A nanobody against UPF0235 protein AMJ59_06245

The target, from Gammaproteobacteria bacterium SG8_31, has this sequence: MTGGGPCRWRGEALVCELRVQPRGGRDQFSGRIGNRVKVRIGCAPVDGAANDALMRFLADSFGVTRAHIRLVAGHKGRNKTVEIISPRKIPAEIRDCVDN

The starting nanobody is: QVQLVESGGGLVQPRGSLRLSCAASGFTSPPLFMSWYRQAPGKEREMVSTILVFSDSKNYSDSVKGRFTISRDNAKNTVYLHMNSLKPEDTAVYYCNAQTKKEDPWGQGTQVTVSS

Numbering runs sequentially along each chain, with no antibody scheme. The structures and all effects on binding are a model's predictions, not measurements.

The site combines the target's strand residue W9 and nearby E12 with a loop running through P87, R88, K89 and I90, and a helix bearing R95. The binder lays F33 on that loop and L52 and F54 on W9, while its D104 forms a salt bridge with R95.

As far as predicted binding goes, F54→W is neutral. Either ring at this CDR2 position rests on the target's W9, and the larger one finds no new partner. The starting design stays.

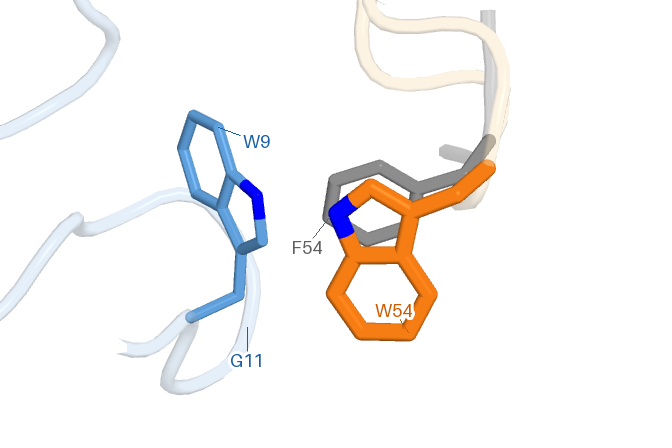
F54→W near the target's W9 and G11, with the old side chain gray, the new one orange and target residues blue. Each close-up shows one of several predicted models, with close polar atoms joined by dashes; a bond that most other predictions lack is treated as absent in the text.

The F33→L + N59→S mutant looks, in the model, like a far better binder. In CDR1, F33 spanned the target's P87 through I90, whereas leucine keeps only K89 and I90. In CDR2, N59 lay against the target's R88, which serine only grazes. Meanwhile the binder's L32 gains the target's I90, and its L52 gains E12 and P87. Smaller side chains may let the neighbors settle closer, though neither change can be credited alone. Both carry forward.

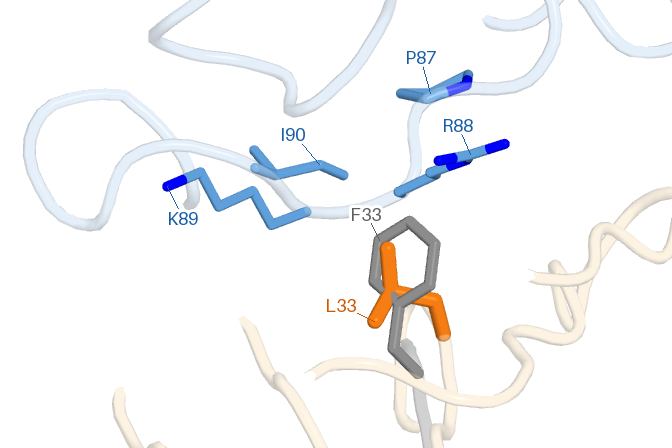
F33→L beside the target's P87, R88, K89 and I90.

Let's talk about S57→A. It leaves predicted binding about the same. Alanine in this CDR2 position still touches the target's E12 but cannot make serine's hydrogen bond to it, so that bond seems to be worth little here. Serine stays.

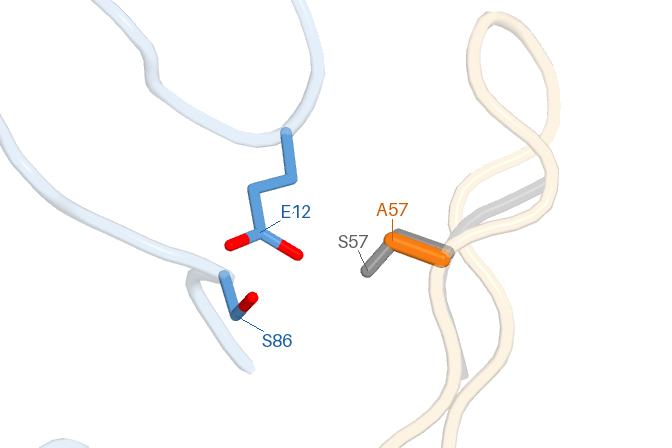
S57→A with the target's E12 and S86.

After L32→F, predicted binding improves. This CDR1 leucine lay against the target's I90 and R95; phenylalanine reaches W9 and V98 instead. An aromatic ring suits those nonpolar partners, which plausibly outweighs the binder's Q99 and K101 also losing their packing on R95. F32 joins the best design so far.

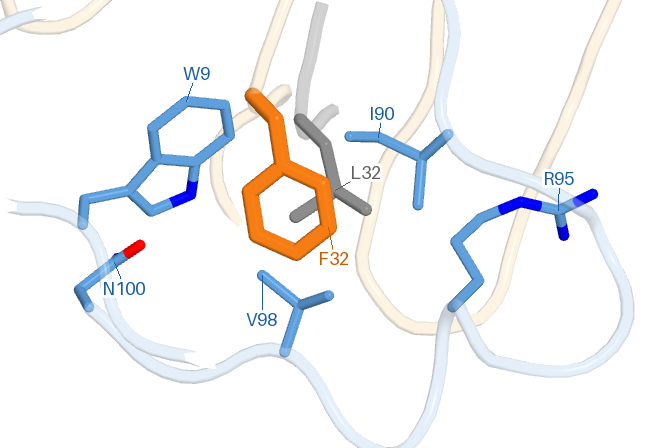
L32→F among the target's W9, I90, R95, V98 and N100.

On the matter of L52→I + Q99→L, predicted binding suffers. Isoleucine keeps leucine's contacts with the target's W9 and E12. In the binder's CDR3, Q99 touched K89 and hydrogen-bonded to the backbone of I90; leucine lies against I90 and R95 but has no amide for that bond. The binder's S57 and K101 lose hydrogen bonds too, although S55 gains one. The lost bonds may explain the decline, but the two changes cannot be separated, and neither is kept.

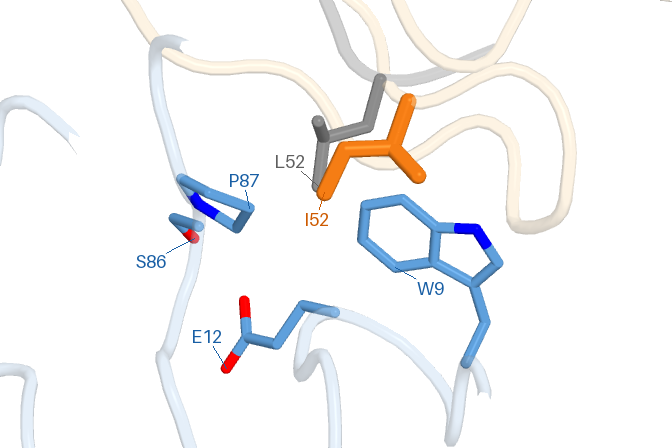
L52→I next to the target's W9, E12, S86 and P87.

For binding, L52→D is predicted to be severely detrimental. The model no longer places the binder with confidence, so there are no new contacts to read. Leucine sat against the target's W9 and E12, and aspartate would probably both remove nonpolar cover from the tryptophan and repel the glutamate. Leucine stays.

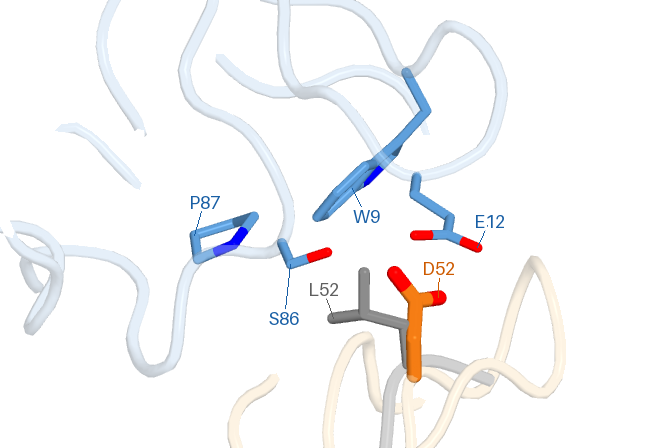
L52→D with the target's W9, E12, S86 and P87.

The F32→W mutant is predicted to bind better than the best design so far. Tryptophan keeps phenylalanine's contacts with the target's W9 and V98, adds I90 and R95, and hydrogen-bonds to the backbone of the target's D99. The binder's T100 also gains a backbone hydrogen bond to R95. The indole seems broad enough to cover what leucine and phenylalanine each covered separately, and it brings an NH donor that both lack. W32 is kept.

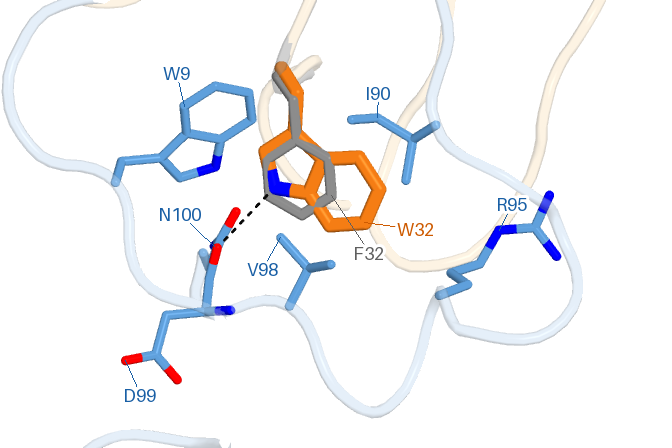
F32→W among the target's W9, I90, R95, V98, D99 and N100.

Now consider L33→D. It badly hurts predicted binding, leaving no dependable pose. The binder's L33 rests on the target's K89, so an acid might seem a natural partner. But lysine has a long hydrocarbon stem as well as a charged tip, and this position probably needs nonpolar contact more than an opposite charge. The change is dropped.

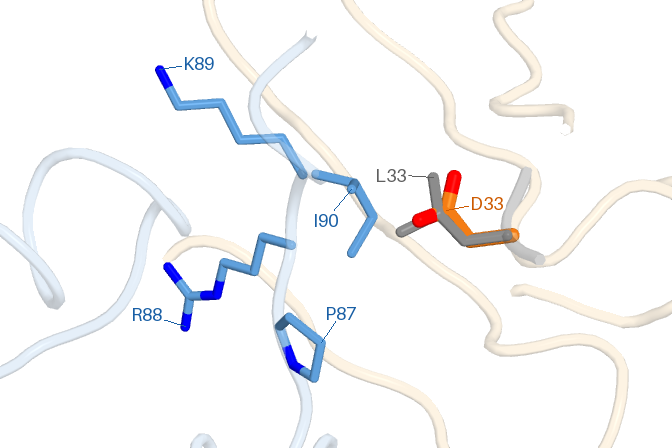
L33→D laid onto the earlier design's pose, with the target's P87, R88, K89 and I90.

Modelled binding improves with F54→K. By now the binder's F54 only brushes the target's N100, and lysine does the same, so the contacts do not explain the gain. Whatever the cause, this position evidently needs no aromatic ring. K54 carries forward.

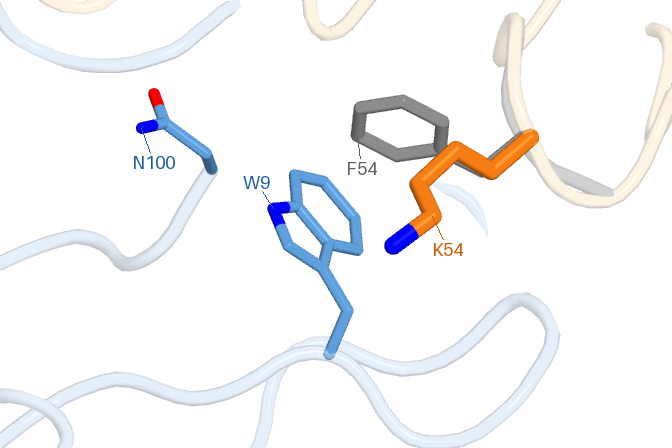
F54→K near the target's W9 and N100.

With K101→R, predicted binding is essentially unaffected. This CDR3 lysine hydrogen-bonds to the target's backbone at D96 and V98, while arginine keeps only the V98 bond. Both are long, positive donors suited to backbone carbonyls, which may make them interchangeable. Lysine stays.

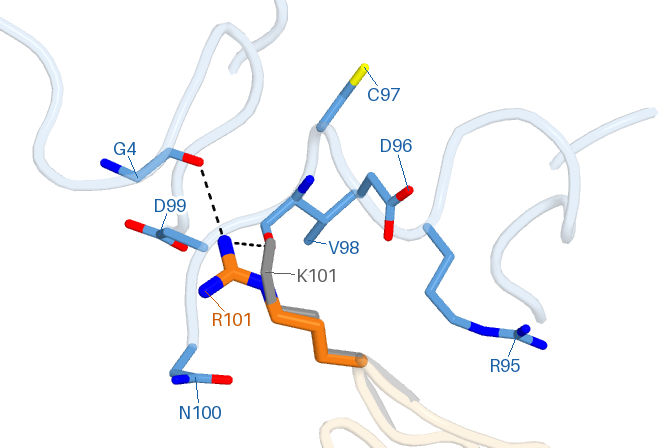
K101→R near the target's R95, D96, V98 and surrounding residues.

As far as computed binding goes, L33→G is highly detrimental. Glycine removes the side chain that rested on the target's K89, and the model cannot settle on a pose. No charge is introduced this time, which suggests that losing leucine's nonpolar bulk is damaging in itself, though a looser backbone could contribute. L33 remains.

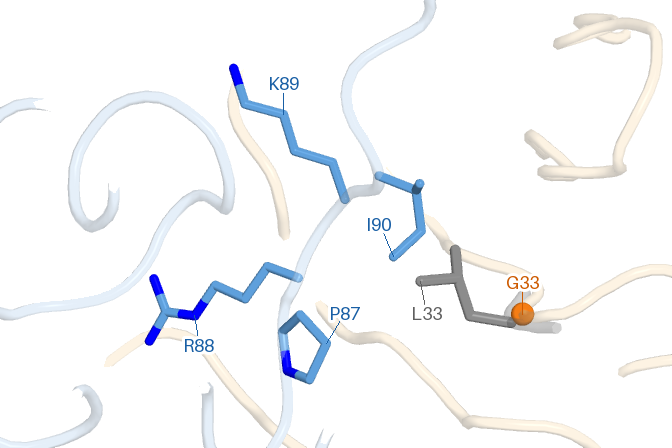
L33→G beside the target's P87, R88, K89 and I90.

The S55→G mutant looks like a worse binder in the prediction. This CDR2 serine fits against the target's G11 and E12, whereas glycine hardly reaches E12. The binder's D56 gains a backbone hydrogen bond to E12, but S57 loses its bond there, and M47 comes off the target's R88. Serine may help hold the loop in shape, and it is retained.

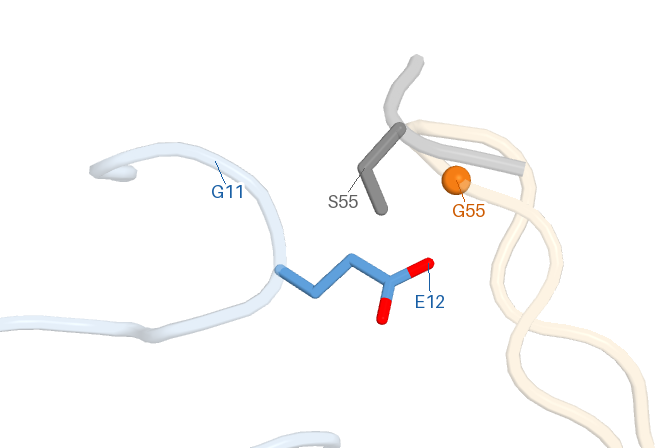
S55→G with the target's G11 and E12.

Let's turn to W32→L + K102→Y. The pair hurts predicted binding. Leucine holds on to the target's I90, R95 and V98 but gives up W9, N100 and the hydrogen bond to D99. The binder's CDR3 position 102 is marginal either way, grazing R95 as lysine and D96 as tyrosine. The contacts point toward the loss of tryptophan, though this mutant alone cannot establish that. Neither change is kept.

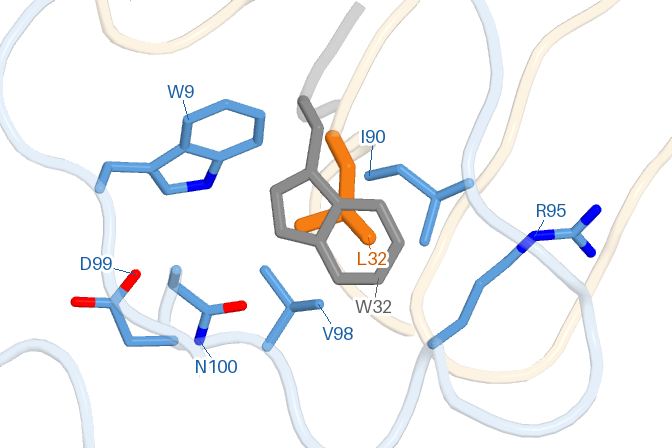
W32→L among the target's W9, I90, R95, V98, D99 and N100.

Following S35→P + D104→P, predicted binding deteriorates. The binder's S35, in CDR1, only skimmed the target's R88, but D104, in CDR3, made the salt bridge with R95. Neither proline keeps a steady contact. The binder's E103 takes over the bridge, while its T100 loses the backbone bond to R95. Proline restricts the backbone and has no NH to donate, so either change could be distorting the binder. Both are discarded.

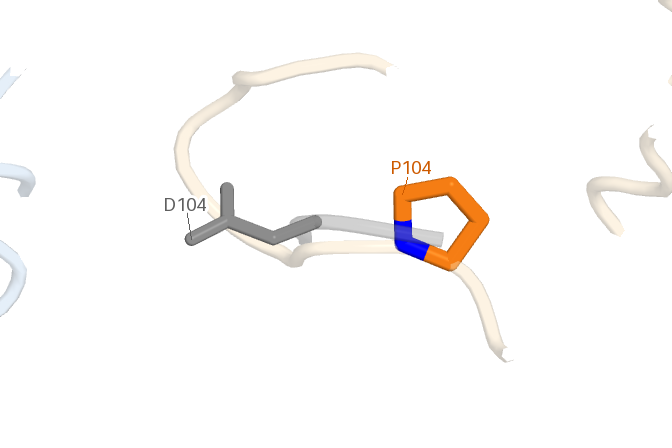
D104→P, with the old binder laid onto the new pose and no target residue close enough to draw.

On the matter of L33→K, predicted binding suffers greatly. The pose shifts, and position 33 meets the target's W9 instead of K89. The binder's M47 and T50 leave R88 for E12, and W32 loses its hydrogen bond to the target's D99. Repulsion from R88 and K89 is plausible, but since aspartate and glycine also fare badly, the common thread is more likely the loss of a nonpolar side chain. Leucine stays.

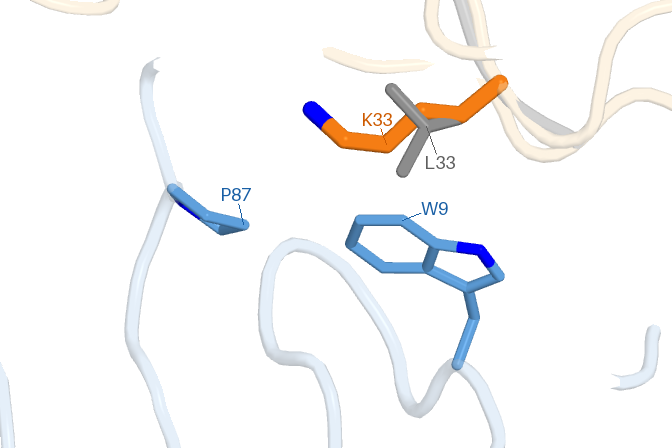
L33→K, with the old binder laid onto the new pose and the target's W9 and P87 drawn.

As far as predicted binding goes, W32→L alone is detrimental. Leucine touches just I90 and R95 on the target, giving up W9, V98, N100 and the bond to D99, and the binder's T100 again loses its bond to R95. This change is thus enough to cause a decline without K102→Y, and it supports the order of tryptophan over phenylalanine over leucine. W32 stays.

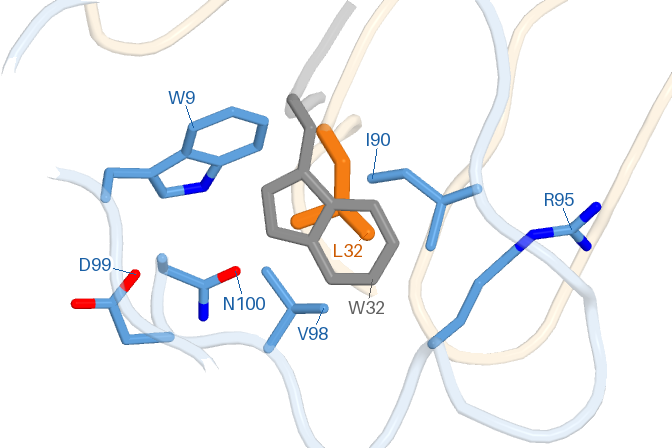
W32→L as a single change, with the target's W9, I90, R95, V98, D99 and N100.

The best design overall carries L32→W + F33→L + F54→K + N59→S. It has a confidently modelled interface and is predicted to bind far better than the start. Its sequence is: QVQLVESGGGLVQPRGSLRLSCAASGFTSPPWLMSWYRQAPGKEREMVSTILVKSDSKSYSDSVKGRFTISRDNAKNTVYLHMNSLKPEDTAVYYCNAQTKKEDPWGQGTQVTVSS

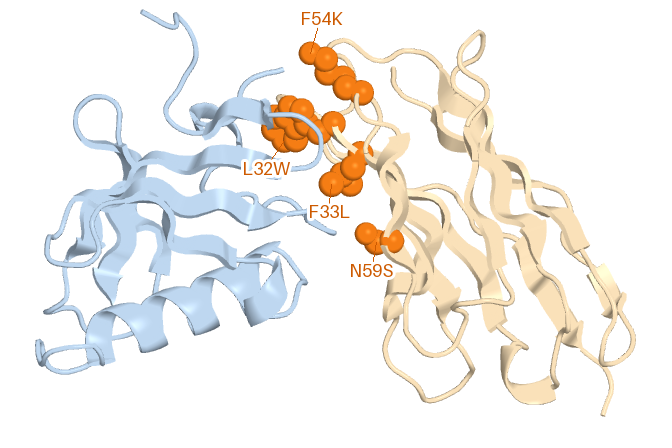
The final complex, with the target pale blue, the binder pale orange and side chains that differ from the start as orange spheres.

For this target, the predictions favor an interface built around nonpolar side chains at binder positions 32, 33 and 52. Position 32 does best with tryptophan, which spans the target's W9, I90, R95 and V98 and bonds to its D99 backbone. Position 33 suits leucine against K89, and position 52 suits leucine against W9 and E12.

Around these, the favored design keeps the binder's S55 at the target's G11 and E12, and M47, T50, S59 and Y60 along R88. Its CDR3 offers hydrogen bonds to the target's backbone through Q99, T100 and K101, plus an acid for R95. Lysine is preferred to phenylalanine at binder position 54, while 57 tolerates alanine and 101 arginine.

The predictions argue most strongly against either charge or glycine at 33 and aspartate at 52. They also disfavor a smaller side chain at 32, glycine at 55, and the pairs L52→I + Q99→L and S35→P + D104→P.